Shaping a helical minibinder against an HTH cro/C1-type protein

Our starting design is a 65-residue minibinder with two helices and a tail, resting against an HTH cro/C1-type domain-containing protein from Eubacteriales.

The target: MMNLNEALRMLRHRAGLTQKQLADMLELDRSSYTYYETGKSTPTVPAFKRISDLYGVSMDTMMGESQESLVRAMDASHRMKVLEEGGPRVRRILLQAHGLEREEMRELVCAVRNLWESR

The starting binder: SITLKELIEEVEEELEKKKEELANASDKSPKEVERMAKQILKMTAFLDILKELDNGKEVEVEIKQ

Co-folded model of the target and the binder:
């Protein structure tokens, strides 16, 4: 469905990142990264692996999937990280489909701030 | 106390602030750029979850106080 260069561009836009930021992360000049997104060059395996890790999408999935499928895969990966890092109580609260008690709300606020301030 | 809608609004504002910080960070190391990008992606996912929870609560009964 999508070529690798198209997938890279789409996932970057979804993430709200610039080509310069990807280039900086990969220790490339911007034009070298831009060539990945135009298809003029293919990422090295190490670069592709780092990009895959950033977006939480396997290299196999980034090749030949539809736009909707790729966005869903990236979103799912980061949702899982939120649920894992929040711990079992926060995970239960976030997956519930009924009203929140005052203490549960306080736990969500703490979880948000911990994610914001950690790392 | 804070409502879920107010929490969502707070997260939206902080996320945009973080995105702006990353966009303006000309002297950050490659590792710092990666860390901030990962944080932005996780907070985006957290925001989506909160919005889904809020949407489900609009269909369900009241939030306890």
């Amino acid at each position: 469905m999508m070529n690798l260069n198209e997938a890279l561009r789409m996932l970057r836009h979804r993430a709200g990142l610039t080509q310069k930021q990807l280039a900086d992360m990969l220790e490339l000049d911007r034009s070298s990264y831009t060539y990945y997104e135009t298809g003029k060059s293919t990422p090295t395996v190490p670069a592709f692996k780092r990009i895959s890790d950033l977006y939480g999408v396997s290299m196999d999935t980034m090749m030949g999937e539809s736009q909707e499928s790729l966005v869903r895969a990236m979103d799912a990966s980061h949702r899982m990280k939120v649920l894992e890092e929040g711990g079992p109580r926060v995970r239960r609260i976030l997956l519930q489909a009924h009203g929140l008690e005052r203490e549960e709300m306080r736990e969500l606020v703490c979880a948000v701030r911990n994610l914001w301030e950690s790392r | 106390s804070i409502t879920l809608k107010e929490l969502i609004e707070e997260v939206e504002e902080e996320l945009e602030k973080k995105k702006e910080e990353l966009a303006n960070a000309s002297d950050k190391s490659p590792k710092e750029v990666e860390r901030m990008a990962k944080q932005i992606l996780k907070m985006t996912a957290f925001l989506d979850i909160l919005k889904e929870l809020d949407n489900g609560k609009e269909v369900e009964v009241e939030i306890k106080q």

The structures and binding effects here, however plausible, are computed rather than measured. In the binder's first helix, Leu7 lies against the target's Met105, Leu108, Val109 and Val112, while Glu14 and Lys18 meet the target's Trp116. The second helix makes most of the contacts, with Leu41, Phe46 and Ile49 on largely hydrophobic surface and Glu34, Lys42 and Glu52 in salt bridges. Each variant is made from the template, meaning the best design so far, and compared with it. Mutations are always in the binder.

1. Ser1Trp + Glu14Trp + Lys42Ser, when placed in the template, shifts predicted binding unfavorably. The variant cannot be placed reliably, so we know only the old contacts. Glu14 hydrogen-bonds to the target's Trp116, and Lys42 pairs with the target's Glu85, a salt bridge serine cannot make. That loss may matter, but so may either bulky tryptophan.

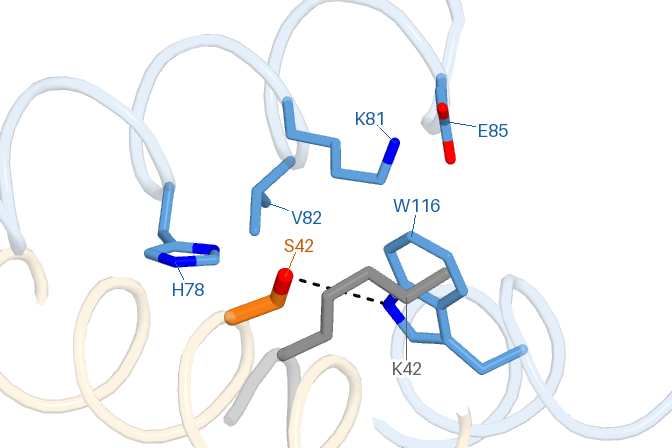
Lys42Ser, with the old side chain in gray, the new one in orange, and target residues including Lys81 and Glu85 in blue. Only one of the repeated predictions is pictured each time, with dashes for its possible hydrogen bonds; the discussion ignores those that don't recur across predictions.

2. For this binder, Arg35Ile is predicted to hinder binding. Arg35, in the second helix, lies along the target's Arg119 despite their shared charge. Isoleucine has no lasting contact, and the binder's Met43 also loses the target's Leu115. Reach may be what counts here.

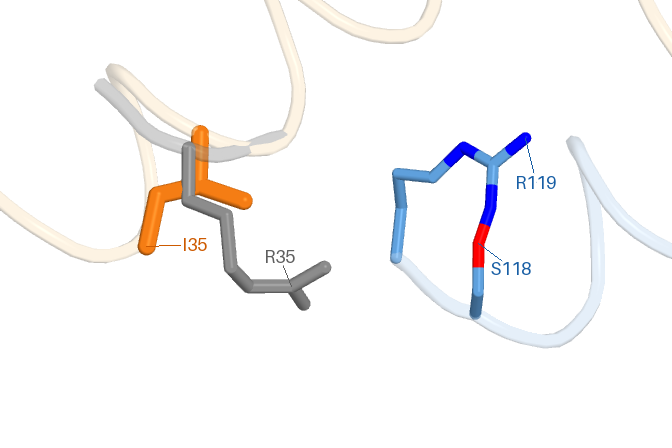
Arg35Ile near the target's Ser118 and Arg119.

3. Next comes Ile2Met + Glu14Leu, which helps binding in the model. Position 2 only grazes the target's Met105 and Val109 with either side chain. Leu14 gives up the hydrogen bond to the target's Trp116 but stays against it, and a nonpolar side chain plausibly suits that broad ring. Although we cannot separate the two effects, the pair becomes our template.

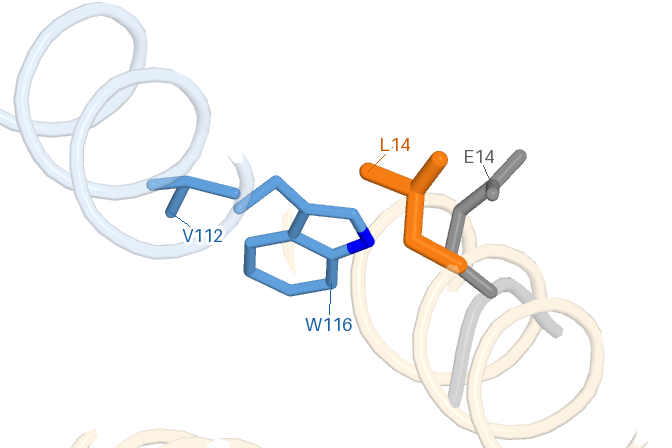
Glu14Leu beside the target's Val112 and Trp116.

4. Here's the takeaway for Glu34Arg + Met43Phe: predicted binding deteriorates. Arg34 keeps contact with the target's Met25, but replaces a salt bridge to the target's Arg50 with a potentially repulsive charge. Phe43 touches the target's Leu115 as well as Trp116, while the binder's Lys42 loses the target's Lys81. Either mutation could be responsible.

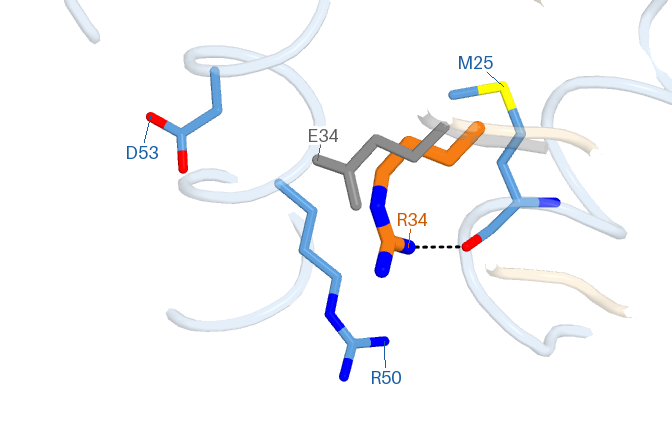
Glu34Arg with the target's Met25, Arg50 and Asp53.

5. Putting Leu7Ile into the template moves computed binding in the unfavorable direction. Isoleucine still meets the target's Met105, Leu108 and Val109 but loses Val112, and new contacts from the binder's Phe46 and Leu50 do not compensate. These side chains are isomers, so the patch seems sensitive to shape.

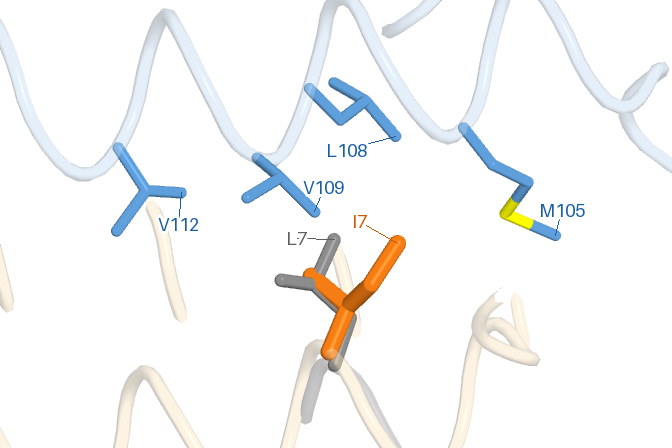
Leu7Ile against the target's Met105, Leu108, Val109 and Val112.

6. In this binder, Lys18Met + Glu34Asn is expected to hinder binding severely. Met18 touches the target's Trp116, as lysine does. The short, polar Asn34 keeps the target's Met25 but offers Arg50 nothing in place of the salt bridge. The binder's Gln39 also loses a hydrogen bond to the target's backbone, yet other contacts appear, so the size of the drop is hard to explain.

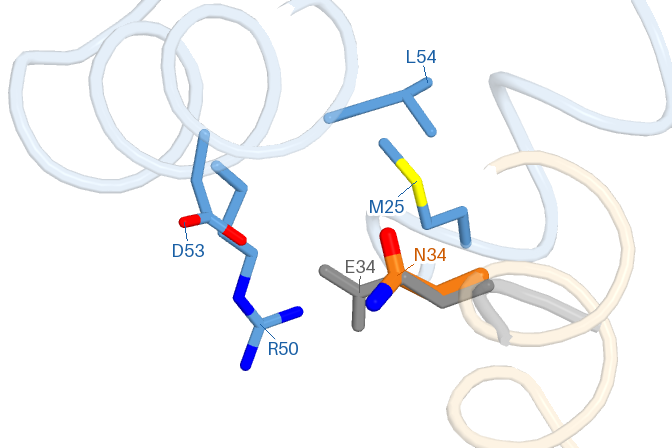
Glu34Asn with the target's Met25, Arg50, Asp53 and Leu54.

7. Now we evaluate Leu41Tyr, which hurts predicted binding badly. Leu41, midway along the second helix, nestles among the target's Ala15, Leu54 and His78. With tyrosine, no trustworthy arrangement of the complex emerges. Probably the pocket cannot accommodate a large, rigid ring with a hydroxyl group.

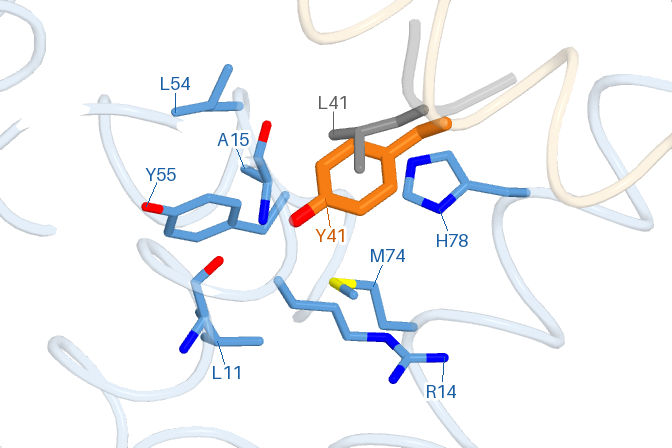
Leu41Tyr among target residues including Ala15, Leu54, Tyr55 and His78.

8. The upshot of Leu7Lys + Val33Trp + Val59Ser is that modelled binding deteriorates sharply. The binder's position becomes uncertain, and each mutation is a suspect. Lys7 brings charge to a hydrophobic patch, Trp33 adds bulk where valine meets the target's Asp24 and Met25, and Ser59 replaces the tail's nonpolar contact with the target's Leu95.

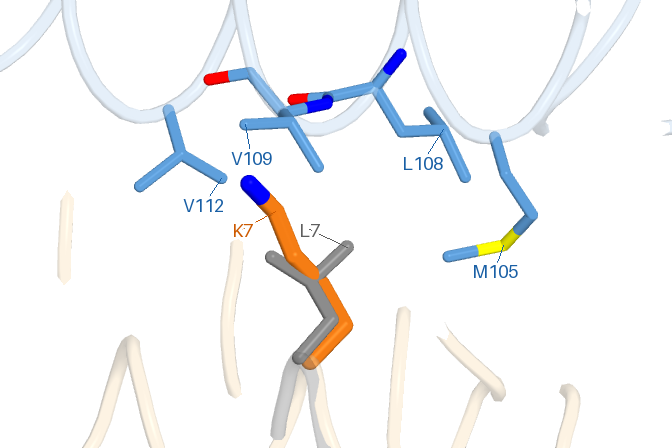
Leu7Lys, laid onto the earlier design's pose, with the target's Met105, Leu108, Val109 and Val112.

9. Ile63Phe, when placed in the template, leaves predicted binding about where it was. Ile63, near the tail's end, just brushes the target's Met80, and phenylalanine finds no regular partner. A bigger hydrophobic group seems to add little this far out, and we keep isoleucine.

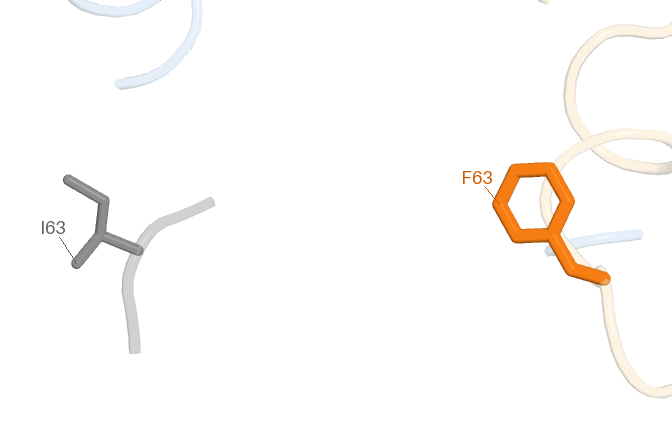
Ile63Phe, with the old binder laid onto the new pose and no target residue close enough to draw.

10. For this binder, Leu7Tyr greatly hinders computed binding. Leucine fits the target's patch running from Met105 to Val112, whereas the tyrosine variant has no dependable placement. Taken with the isoleucine result, this suggests a site that needs leucine's size and branching as well as its hydrophobicity.

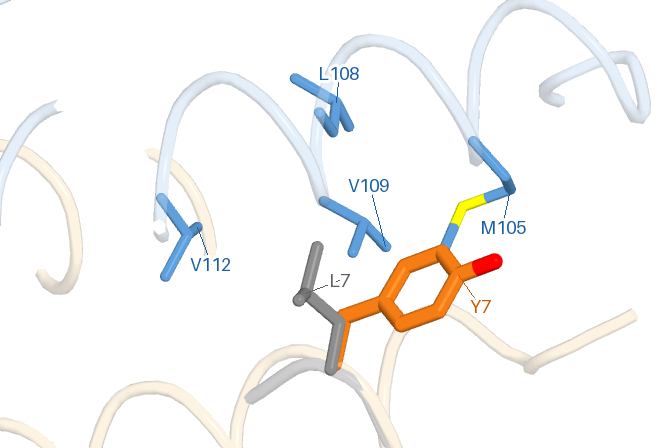
Leu7Tyr, laid onto the earlier design's pose, with the target's Met105, Leu108, Val109 and Val112.

11. We turn to Pro30Gly, which is predicted to help binding. At the start of the second helix, proline rests against the target's Met25 and Glu27. Glycine trades those contacts for a backbone hydrogen bond to Glu27. Unlike proline, it has an amide hydrogen to donate, which may explain the gain. This is the new template.

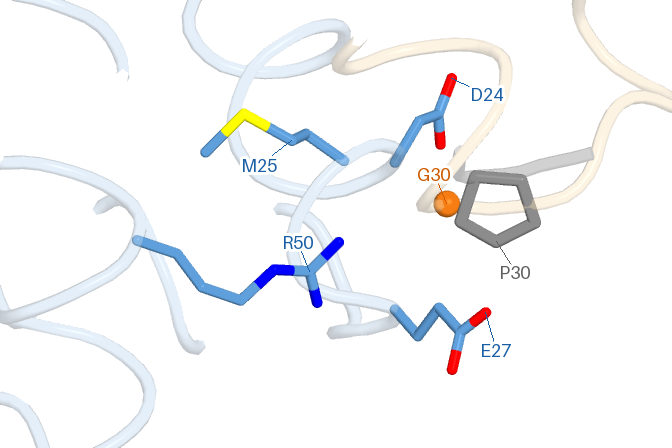
Pro30Gly near the target's Asp24, Met25, Glu27 and Arg50.

12. The takeaway for Glu34Met + Gln39Lys + Ile49Met is that predicted binding improves. Met34 gives up the salt bridge but lies against the target's Met25, Arg50 and Leu54, and no longer holds a negative charge near its Asp53. Lys39 hydrogen-bonds to the target's backbone at Trp116 and Ser118, where glutamine now makes only glancing contact. Met49 keeps the target's Arg79, Val82 and Leu94 and adds Leu83. We cannot apportion the credit, but the salt bridge at position 34 appears dispensable in this combination. All three mutations join the template.

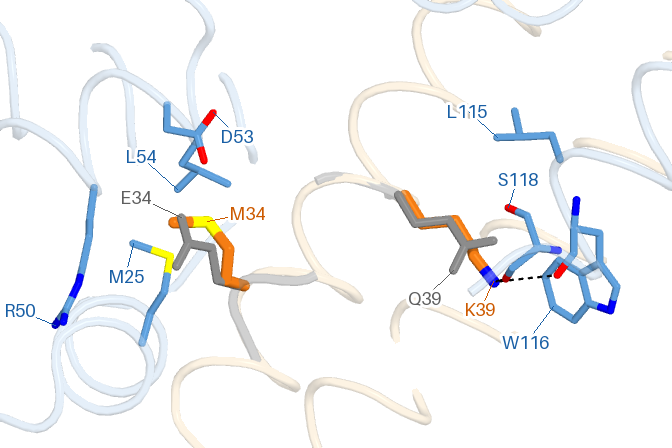
Glu34Met + Gln39Lys with target residues including Met25, Arg50, Leu54, Trp116 and Ser118.

13. Introducing Ala45Gly + Phe46Met shifts modelled binding unfavorably. Ala45 sits against the target's His78 and Arg79, while glycine only skims Arg79 and tends to weaken helices. Met46 retains phenylalanine's partners, the target's Val82, Leu94, Ala111, Val112 and Leu115, but may fill that space less well. The tail's Glu62 also loses its salt bridge to the target's Arg72.

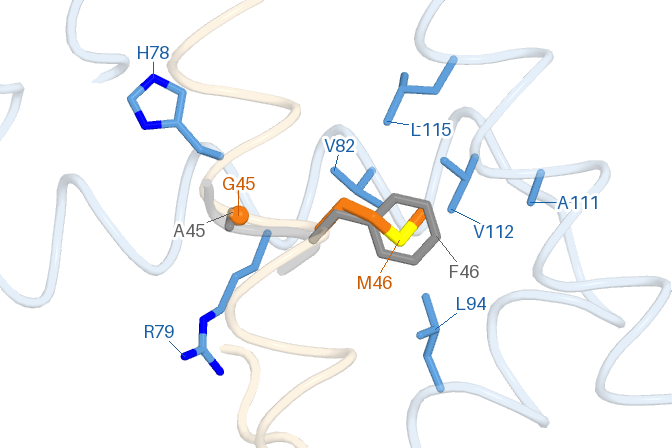
Ala45Gly + Phe46Met with target residues including His78, Arg79, Val82, Leu94 and Leu115.

14. Here, Lys17Met + Glu32Tyr hinders predicted binding by a wide margin. In the first helix, Lys17 leans on the target's Trp116, a contact methionine does not keep. Position 32 stays clear of the target either way, and the binder's Glu62 again parts from the target's Arg72. These changes hardly explain so large a drop.

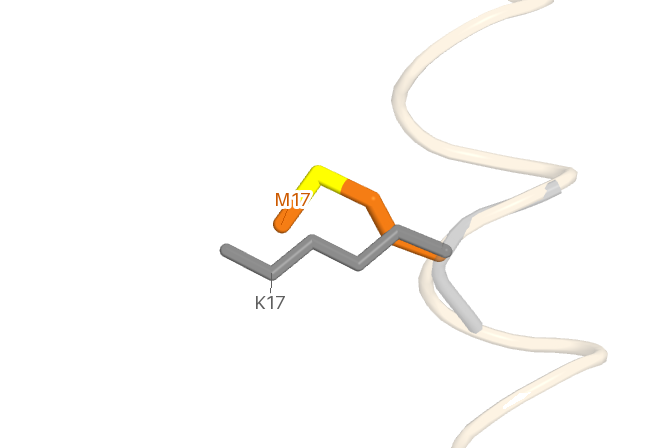
Lys17Met, with the old binder laid onto the new pose and no target residue close enough to draw.

15. Then we have Lys38Gln, which neither helps nor hurts computed binding appreciably. Lysine forms a salt bridge with the target's Asp53, glutamine hydrogen-bonds to that residue's backbone, and both touch the target's Leu54. One polar contact apparently substitutes for another, even though the Glu62 salt bridge in the binder's tail is lost. The template keeps lysine.

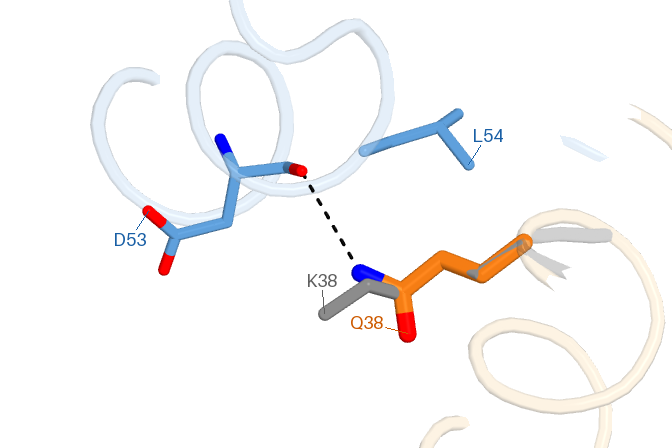
Lys38Gln beside the target's Asp53 and Leu54.

16. For Glu62Leu, the message is that expected binding deteriorates. Leucine cannot pair with the target's Arg72 and finds no other partner. The tail's Val59 also loses the target's Leu94 and Leu95, and its Glu60 loses a backbone hydrogen bond to the target's Arg79. Since the previous variant tolerates losing the salt bridge, this wider loosening is the likelier cause.

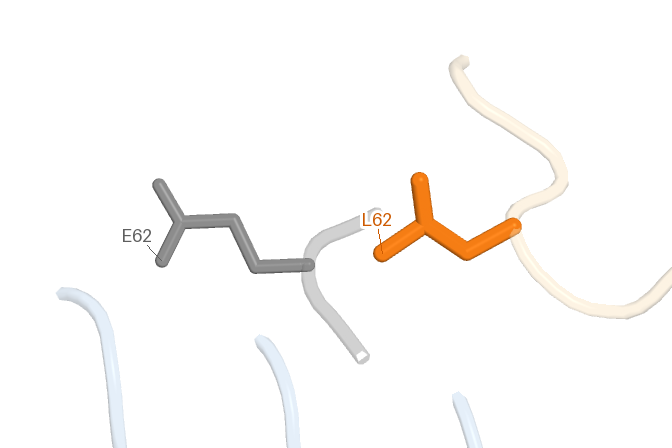
Glu62Leu, with the old binder laid onto the new pose and no target residue close enough to draw.

17. Leu22Tyr + Glu58Tyr + Ile63Gly, once in the template, shifts predicted binding for the worse. Tyr22, in the first helix, touches the target's Gln21 as leucine does, and positions 58 and 63 have no lasting contact before or after. Yet the binder's Val59 and Glu60 again lose their hold, so the cost may come indirectly, through the tail.

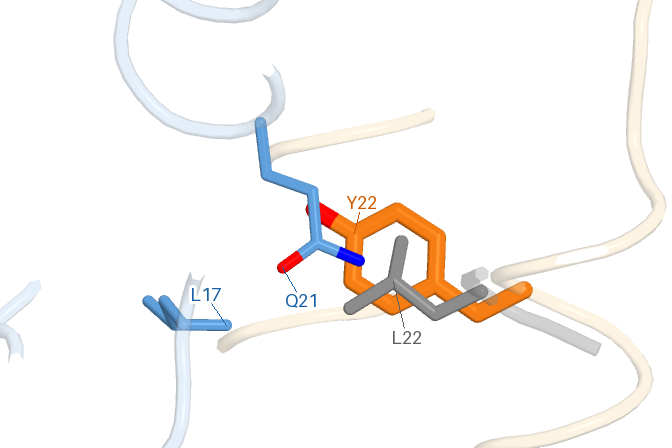
Leu22Tyr near the target's Leu17 and Gln21.

18. For this binder, Val59Ala + Glu60Trp + Val61Gly is predicted to hinder binding. Ala59 keeps only a faint touch on the target's Leu95, Trp60 lacks the backbone hydrogen bond to its Arg79, and Gly61 abandons its Met80 and Leu83. The binder's Glu62 salt bridge goes too. The tail appears to detach, though no single mutation can be blamed.

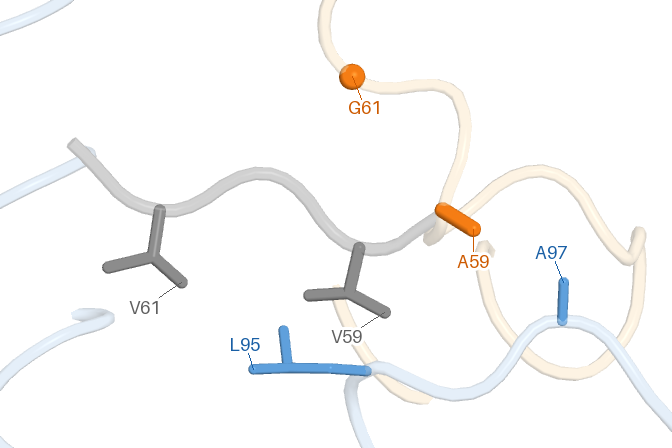
Val59Ala + Val61Gly, with the old binder laid onto the new pose, near the target's Leu95 and Ala97.

The best design overall is variant 12, carrying Ile2Met + Glu14Leu + Pro30Gly + Glu34Met + Gln39Lys + Ile49Met. Its predicted binding is far better than the starting design's, and its interface is modelled with confidence.

Its sequence: SMTLKELIEEVEELLEKKKEELANASDKSGKEVMRMAKKILKMTAFLDMLKELDNGKEVEVEIKQ

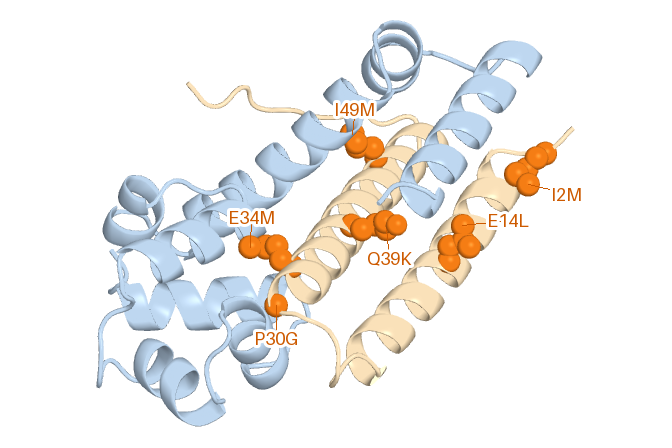
The whole final complex, with the target in pale blue, the binder in pale orange, and side chains that differ from the start as orange spheres.

So what does this target want? The predictions favor a closely fitted hydrophobic core. The clearest cases are the binder's Leu7, on the target's Met105 to Val112 patch, and Leu41, among the target's Ala15, Leu54 and His78. On evidence from combined mutations, they also favor keeping Ala45 and Phe46, using flexible methionines at binder positions 34 and 49, and flanking the target's Trp116 with Leu14, Lys17 and Lys18.

Around that core, the models prefer the binder's Gly30 for its backbone hydrogen bond, the long Arg35, and Lys39 reaching the target's backbone, with lysine or glutamine serving at position 38. They favor leaving the tail from Val59 to Glu62 intact, with its nonpolar contacts and its bonds to the target's Arg79 and Arg72. What they discourage is tyrosine in either leucine site, even isoleucine at position 7, and changes that loosen the tail.